# Side-chain changes in a nanobody against a cupin domain protein

Target, a cupin type-2 domain-containing protein: MDQNPVERVTLASLDLGDAARFSAVDVRRITIAPSIHPGAHWHDGPVFGVVESGSVHFRVGDQDEVILRSGDTFFEPGNATITRFDATNEGVTFLAWFPHPTGADPELTMGEFPPQDSTTPTAPRAR

Starting nanobody (VHH): QVQLQESGGGLVQAGGSLRLSCAASGTDFSRLILGWYRQAPGKERELVAGINTRGRTGYADSVKSRFTISRDNAKNTVYLQMNSLKPEDTAVYYCAAMLPEGLFPFYWGQGTQVTVSS

In silico complex, binder last:
């Protein structure tokens, strides 16, 4: 019998803070075509992922950019700018887990966090 | 199939204002995450502003406080109010949309030219 015993490798240990509460998780497979550059964005909650194939340029805030490849895990903090998530000339396919409260579907916003405060109130609600 | 049509571009002097509009059809507009991108000659297309289905916004650093994105779900329209325009804002401006459950592909309009003279 030439098989090895069980092996465990910790790929990440992530602190989500004391207030993090989630009651649901959406799981998505996402493909970005070769050389597509969606630009900066942010999420209203954390996103955990793993690259299945291809590669992507990845940067959170002003941190150093890395290239994620097949098998690499990544973390997008909620309410923080993801300054780069651009497919290389190989494209990228990845799995992503979006934990969230029940009834508050996970959502992406294009642009930088935080939202800009308007000089005019824009709430469309009736009085 | 989502269709997007921009309007409101044109020529304006530096310091002036323009308001871009983008009408969407082919889906429930209230479910769209919307944005504006721009592309200057010889440059890559870059994000300008975004607005999600709950009205939360994001901006590129270069346009913060000068540009305001908004949406009117009753009119199926997203707007970009551009104030204090500079010559470096000269570009073709594109409306973009996507559904919240998908990151890609974006739906794109055909673009509208904005030219800011010094």

The site centred on the target's Glu107 to Glu112, a stretch running from loop into strand and out again. It offered acidic groups at either end and the hydrophobic Leu108 and Met110 between, with Ile30, Trp42 and Asp44 nearby. The binder approached it with its CDR loops and part of its framework. Numbering is sequential along each chain and follows no antibody scheme.

All structures and binding effects here were computed rather than measured, and could be mistaken. Each candidate was compared with the working design, the best up to that point.

## T57N

Under T57N, in CDR2, interaction with the target was predicted to be favoured. Threonine had only grazed the target's Trp42, Thr109 and Glu112. Asparagine lay against target Pro115 and hydrogen-bonded to the Gln116 backbone, while its own backbone bonded to Trp42. Its amide probably suited the exposed backbone of this loop. The change was kept.

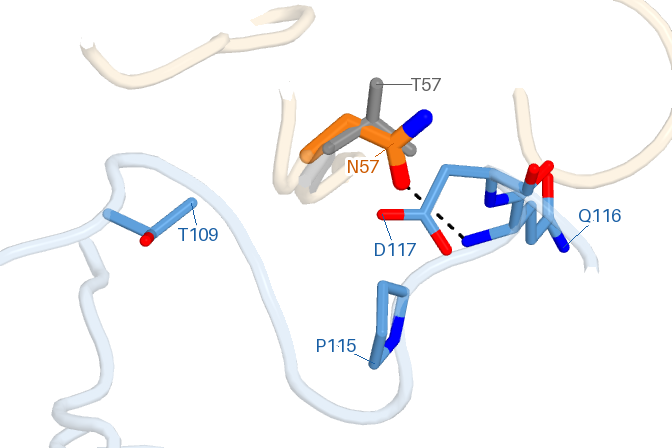
T57N near target Thr109, Pro115, Gln116 and Asp117, with the old side chain gray, the new one orange and target residues blue. These views use one predicted model apiece and draw its polar contacts as dashes; some don't hold up in repeat predictions, and the text doesn't count them.

## P105N

The P105N mutant was expected to bind far more avidly than the working design. Neither residue made steady target contact from this CDR3 position. The neighbouring binder Phe104, however, gained contact with target Ile32 and His41, while binder Tyr37 and Met98 lost theirs with target Met110 and Leu108. Removing proline's backbone constraint may have let CDR3 settle differently. Asn105 was carried forward.

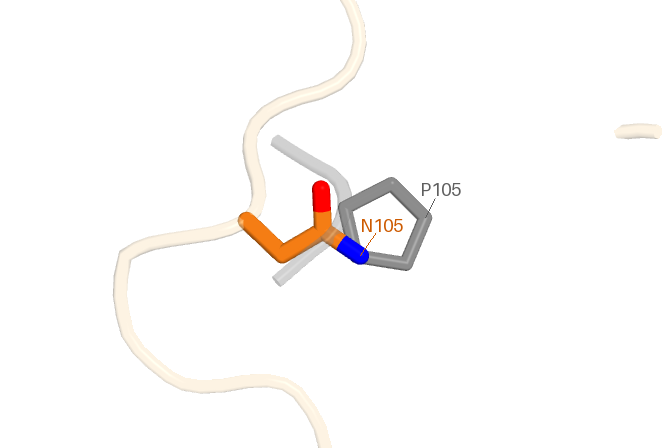
P105N, with no target residue close enough to be drawn.

## I33M and N57S

According to the model, I33M with N57S likely diminished binding. In CDR1, methionine reached target Glu107 and Leu108, where isoleucine had only brushed the latter. Serine retained the bond to the target's Gln116 backbone but lost the Pro115 and Trp42 contacts. The shorter side chain at 57 was a plausible cause, though the changes were not tested apart. Both were dropped.

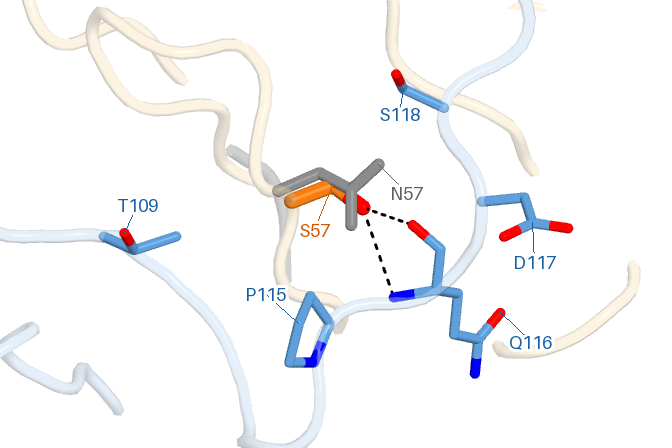
N57S near target Thr109, Pro115, Gln116 and Ser118.

## G35A and R56Q

With G35A and R56Q together, the predicted interaction was favoured. Alanine placed a methyl group against target Met110, where the CDR1 glycine had made no steady contact. In CDR2, glutamine leaned on target Trp42 as arginine had. Binder Met98 and Leu103 also gained contact with target Leu108 and Ile30, and the backbone of binder Pro100 bonded to target Arg28. Better hydrophobic packing may explain the gain, but neither change could be credited alone. Both joined the working design.

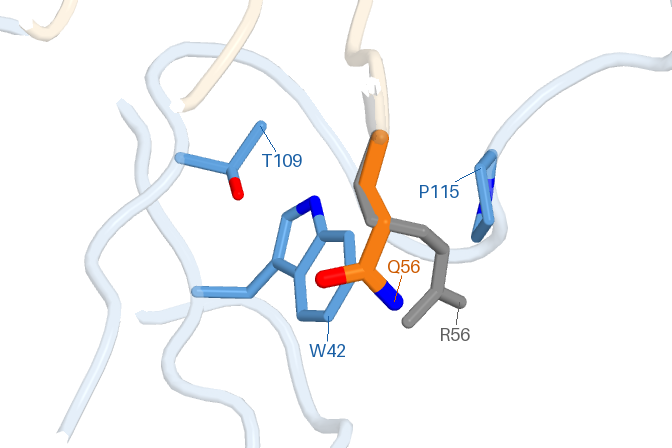
R56Q near target Trp42, Thr109 and Pro115.

## N52S

The N52S mutant was expected to bind about as well as the working design. Asparagine in CDR2 had touched target Glu107 and Thr109, hydrogen-bonding to the latter. Serine stayed against Thr109 and bonded to Glu107 instead, so one small polar group apparently substituted for another. Asn52 stayed.

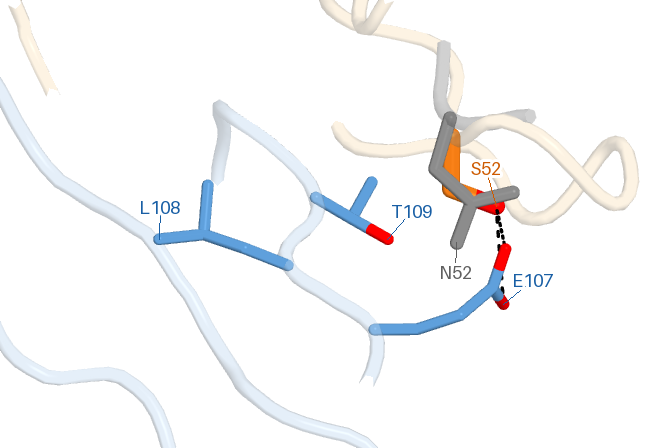
N52S near target Glu107, Leu108 and Thr109.

## G50D

In the model, G50D likely diminished binding severely. This CDR2 glycine had paired backbone to backbone with target Met110, and with aspartate the complex could not be placed reliably. So close an approach to a hydrophobic strand residue probably left little room for a side chain, especially a charged one. Gly50 was retained.

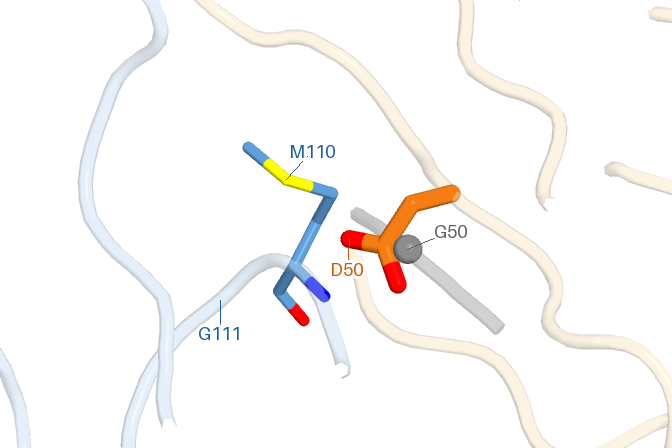
G50D near target Met110 and Gly111.

## N57I

Under N57I, the predicted interaction was disfavoured. Isoleucine touched target Ser118 and bonded to Gln116 through its backbone, but gave up asparagine's side-chain bond and the Pro115 contact. Binder Gly50 also lost its pairing with target Met110. Like the original threonine, isoleucine branches close to the backbone and lacks an amide, which may suit this loop poorly. It was set aside.

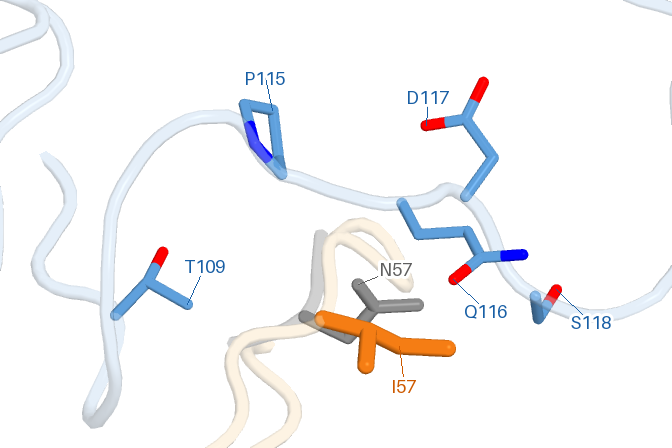
N57I near target Pro115, Gln116, Asp117 and Ser118.

## Q56K

The Q56K mutant was predicted to bind much as the working design did. Lysine rested on target Trp42, as glutamine and arginine had. All have methylene groups that can lie on an aromatic ring, which perhaps mattered more than the charge at the tip. Gln56 remained.

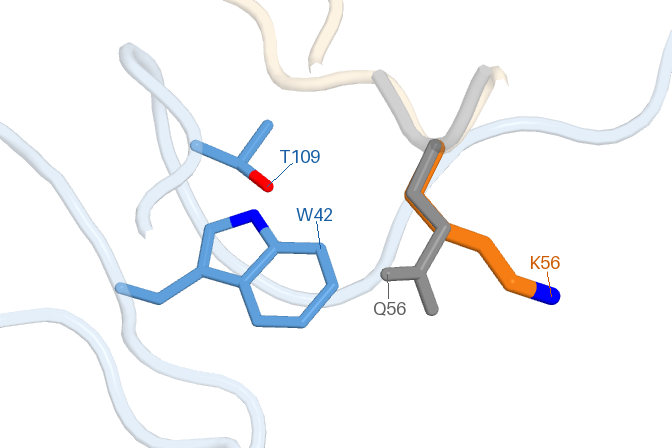
Q56K near target Trp42 and Thr109.

## M98F and L103F

By the model's account, M98F with L103F likely had little effect on binding. In CDR3, Phe98 kept methionine's contact with target Met110 but not with Leu108. Phe103 kept leucine's contacts with target Ile30 and Leu108 and added Phe94, while binder Phe104 lost target Ile32. The larger rings seemed to redistribute the packing without improving it, and neither was adopted.

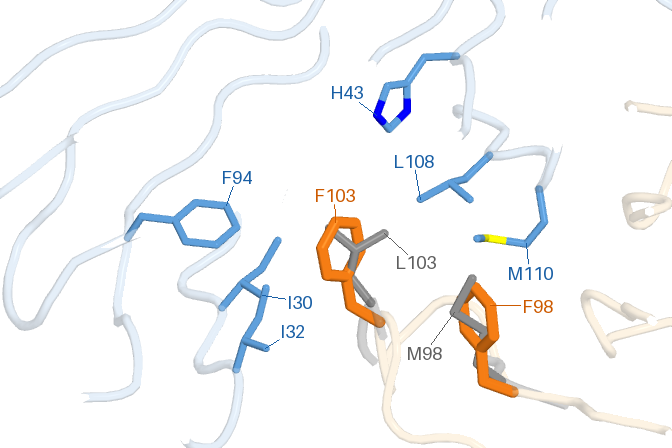
M98F and L103F near target Ile30, Ile32, Phe94, Leu108 and Met110.

## P100I

Under P100I, the computed interaction was essentially unaffected. The CDR3 backbone bond to target Arg28 disappeared, and isoleucine lay against target Asp105 and Glu107 instead. Binder Arg31 gained a salt bridge to Asp105, so losses and gains may have cancelled. Pro100 stayed.

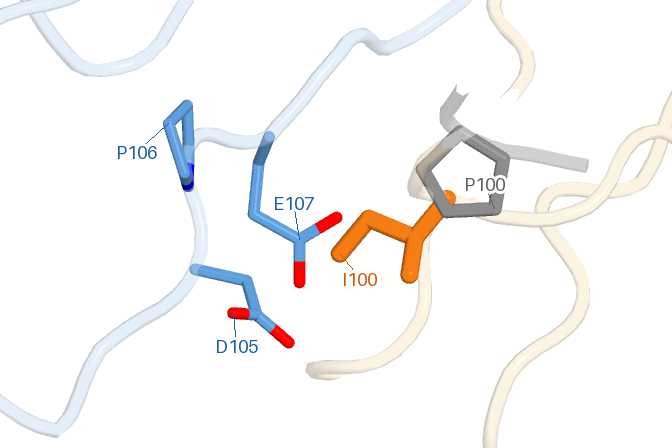
P100I near target Asp105, Pro106 and Glu107.

## G50D and N105P

The mutant combining G50D and N105P was expected to bind far less avidly. No dependable arrangement of the complex emerged to compare with Gly50's pairing to target Met110 or Asn105's slight touch on target Thr31. G50D alone had done the same, so the cost of restoring proline could not be separated out. Both were discarded.

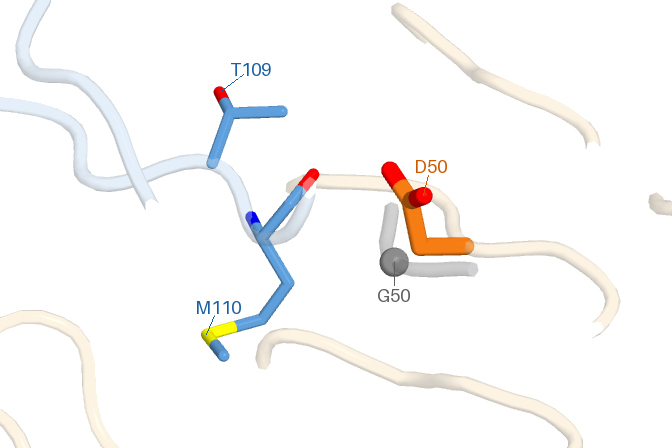
G50D near target Thr109 and Met110.

## R54K

The model suggested that R54K left binding about the same. Arginine in CDR2 had formed salt bridges with target Asp44 and Glu107 and bonded to the Asp105 backbone. Lysine lost the Glu107 bridge but still touched that residue and kept the other bonds. Either long, positive side chain seemed adequate for this acidic patch. Arg54 was retained.

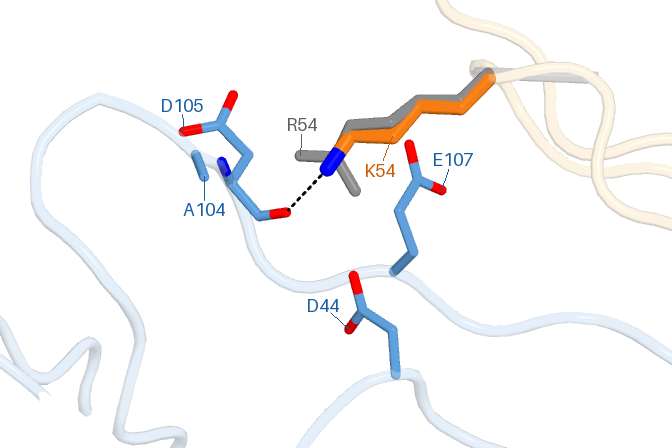
R54K near target Asp44, Asp105 and Glu107.

## G58V

Under G58V, the predicted interaction was strongly disfavoured. The CDR2 glycine had lightly touched target Trp42 and Thr109 through Glu112. Valine met target Gly111 and Pro115, but binder Ala35 and Gly50 lost their hold on target Met110, and binder Tyr37 lost its bond to the target's Pro38 backbone. The added bulk probably wedged the surfaces apart. Gly58 stayed.

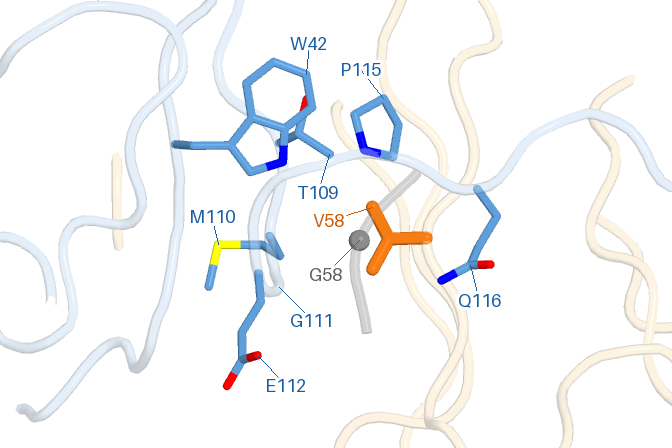
G58V near target Trp42, Met110, Gly111, Glu112 and Pro115.

## F104H

The F104H mutant was expected to bind about as avidly as the working design. Phenylalanine in CDR3 had nestled among target Ile32, Pro38, His41, Leu108 and Met110, whereas histidine only skimmed Ile30 and Thr31. Hydrogen bonds appeared elsewhere, including one from binder Glu44 to target His37, but the contacts did not really explain why so much packing was dispensable. Phe104 remained.

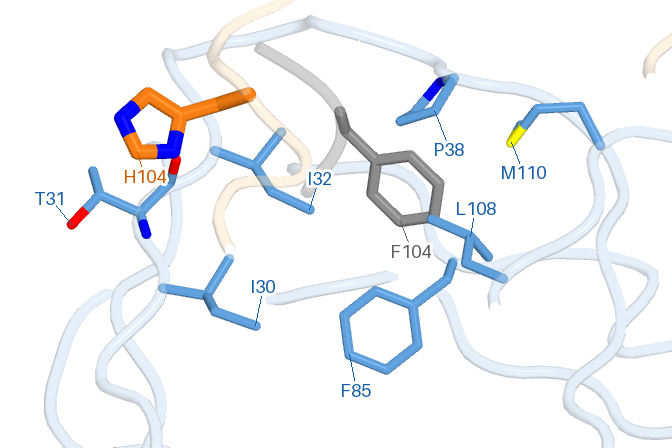
F104H near target Ile30, Thr31, Ile32, Leu108 and Met110.

## E101K

Going by the model, E101K likely made no real difference to binding. Both side chains only grazed target Arg28, so this CDR3 position was probably too peripheral for a charge reversal to matter. Glu101 was kept.

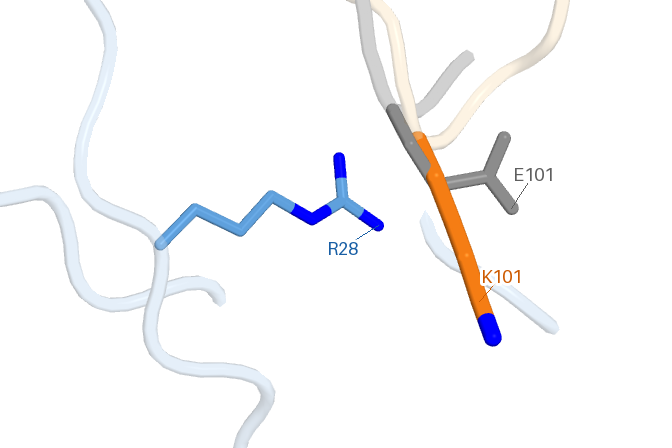
E101K near target Arg28.

## G58K

With G58K, the predicted interaction was heavily disfavoured. Where glycine had sat close to target Trp42 and Thr109 through Glu112, lysine gave no trustworthy binding geometry. Although the acidic Glu112 was nearby, the result agreed with valine's in suggesting a lack of space. The change was dropped.

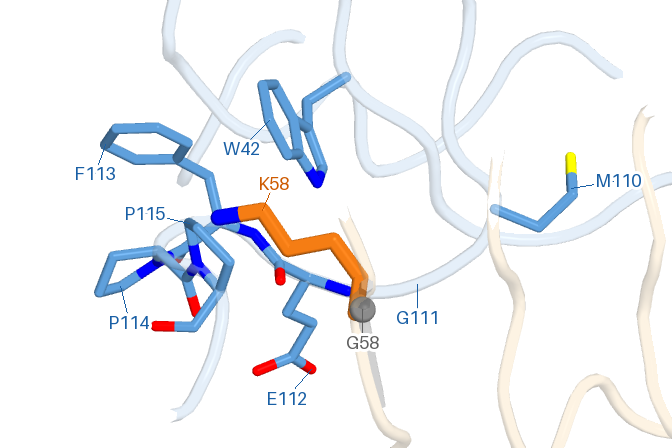
G58K laid onto the earlier design's pose, near target Trp42, Met110, Gly111, Glu112 and Pro115.

## The resulting design

The best design carried G35A, R56Q, T57N and P105N. It was predicted to bind far better than the starting nanobody, with a confidently modelled interface.

Final sequence: QVQLQESGGGLVQAGGSLRLSCAASGTDFSRLILAWYRQAPGKERELVAGINTRGQNGYADSVKSRFTISRDNAKNTVYLQMNSLKPEDTAVYYCAAMLPEGLFNFYWGQGTQVTVSS

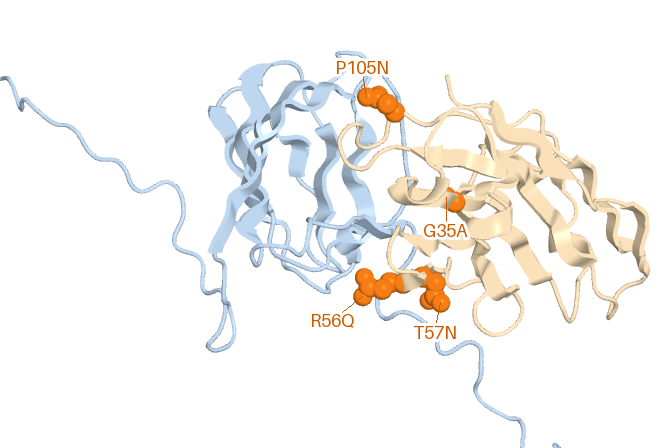
The whole final complex, with the target pale blue, the binder pale orange and side chains that differ from the start as orange spheres.

## What the target wants from a binder

The predictions favoured a close fit of CDR2 along target Glu107 to Glu112, with backbone pairing from binder Gly50 to Met110 and from binder Tyr59 to Glu112. Glycine was preferred at binder positions 50 and 58, and asparagine at 57, facing target Pro115 and Gln116. A small polar residue served at binder position 52, and arginine or lysine at 54, beside target Asp44. Glutamine and lysine served equally at 56, against target Trp42.

Target Ile30, Leu108 and Met110 were covered by the binder's hydrophobic Ala35, Leu47, Met98, Leu103 and Phe104, although alanine's benefit was never isolated and histidine was tolerated at 104. Enlarging 98 and 103 together brought no predicted gain. Asparagine was strongly favoured over proline at binder position 105, apparently through the shape of CDR3.

The predictions argued most firmly against aspartate at binder position 50 and valine or lysine at 58, and also against isoleucine or a return to threonine at 57.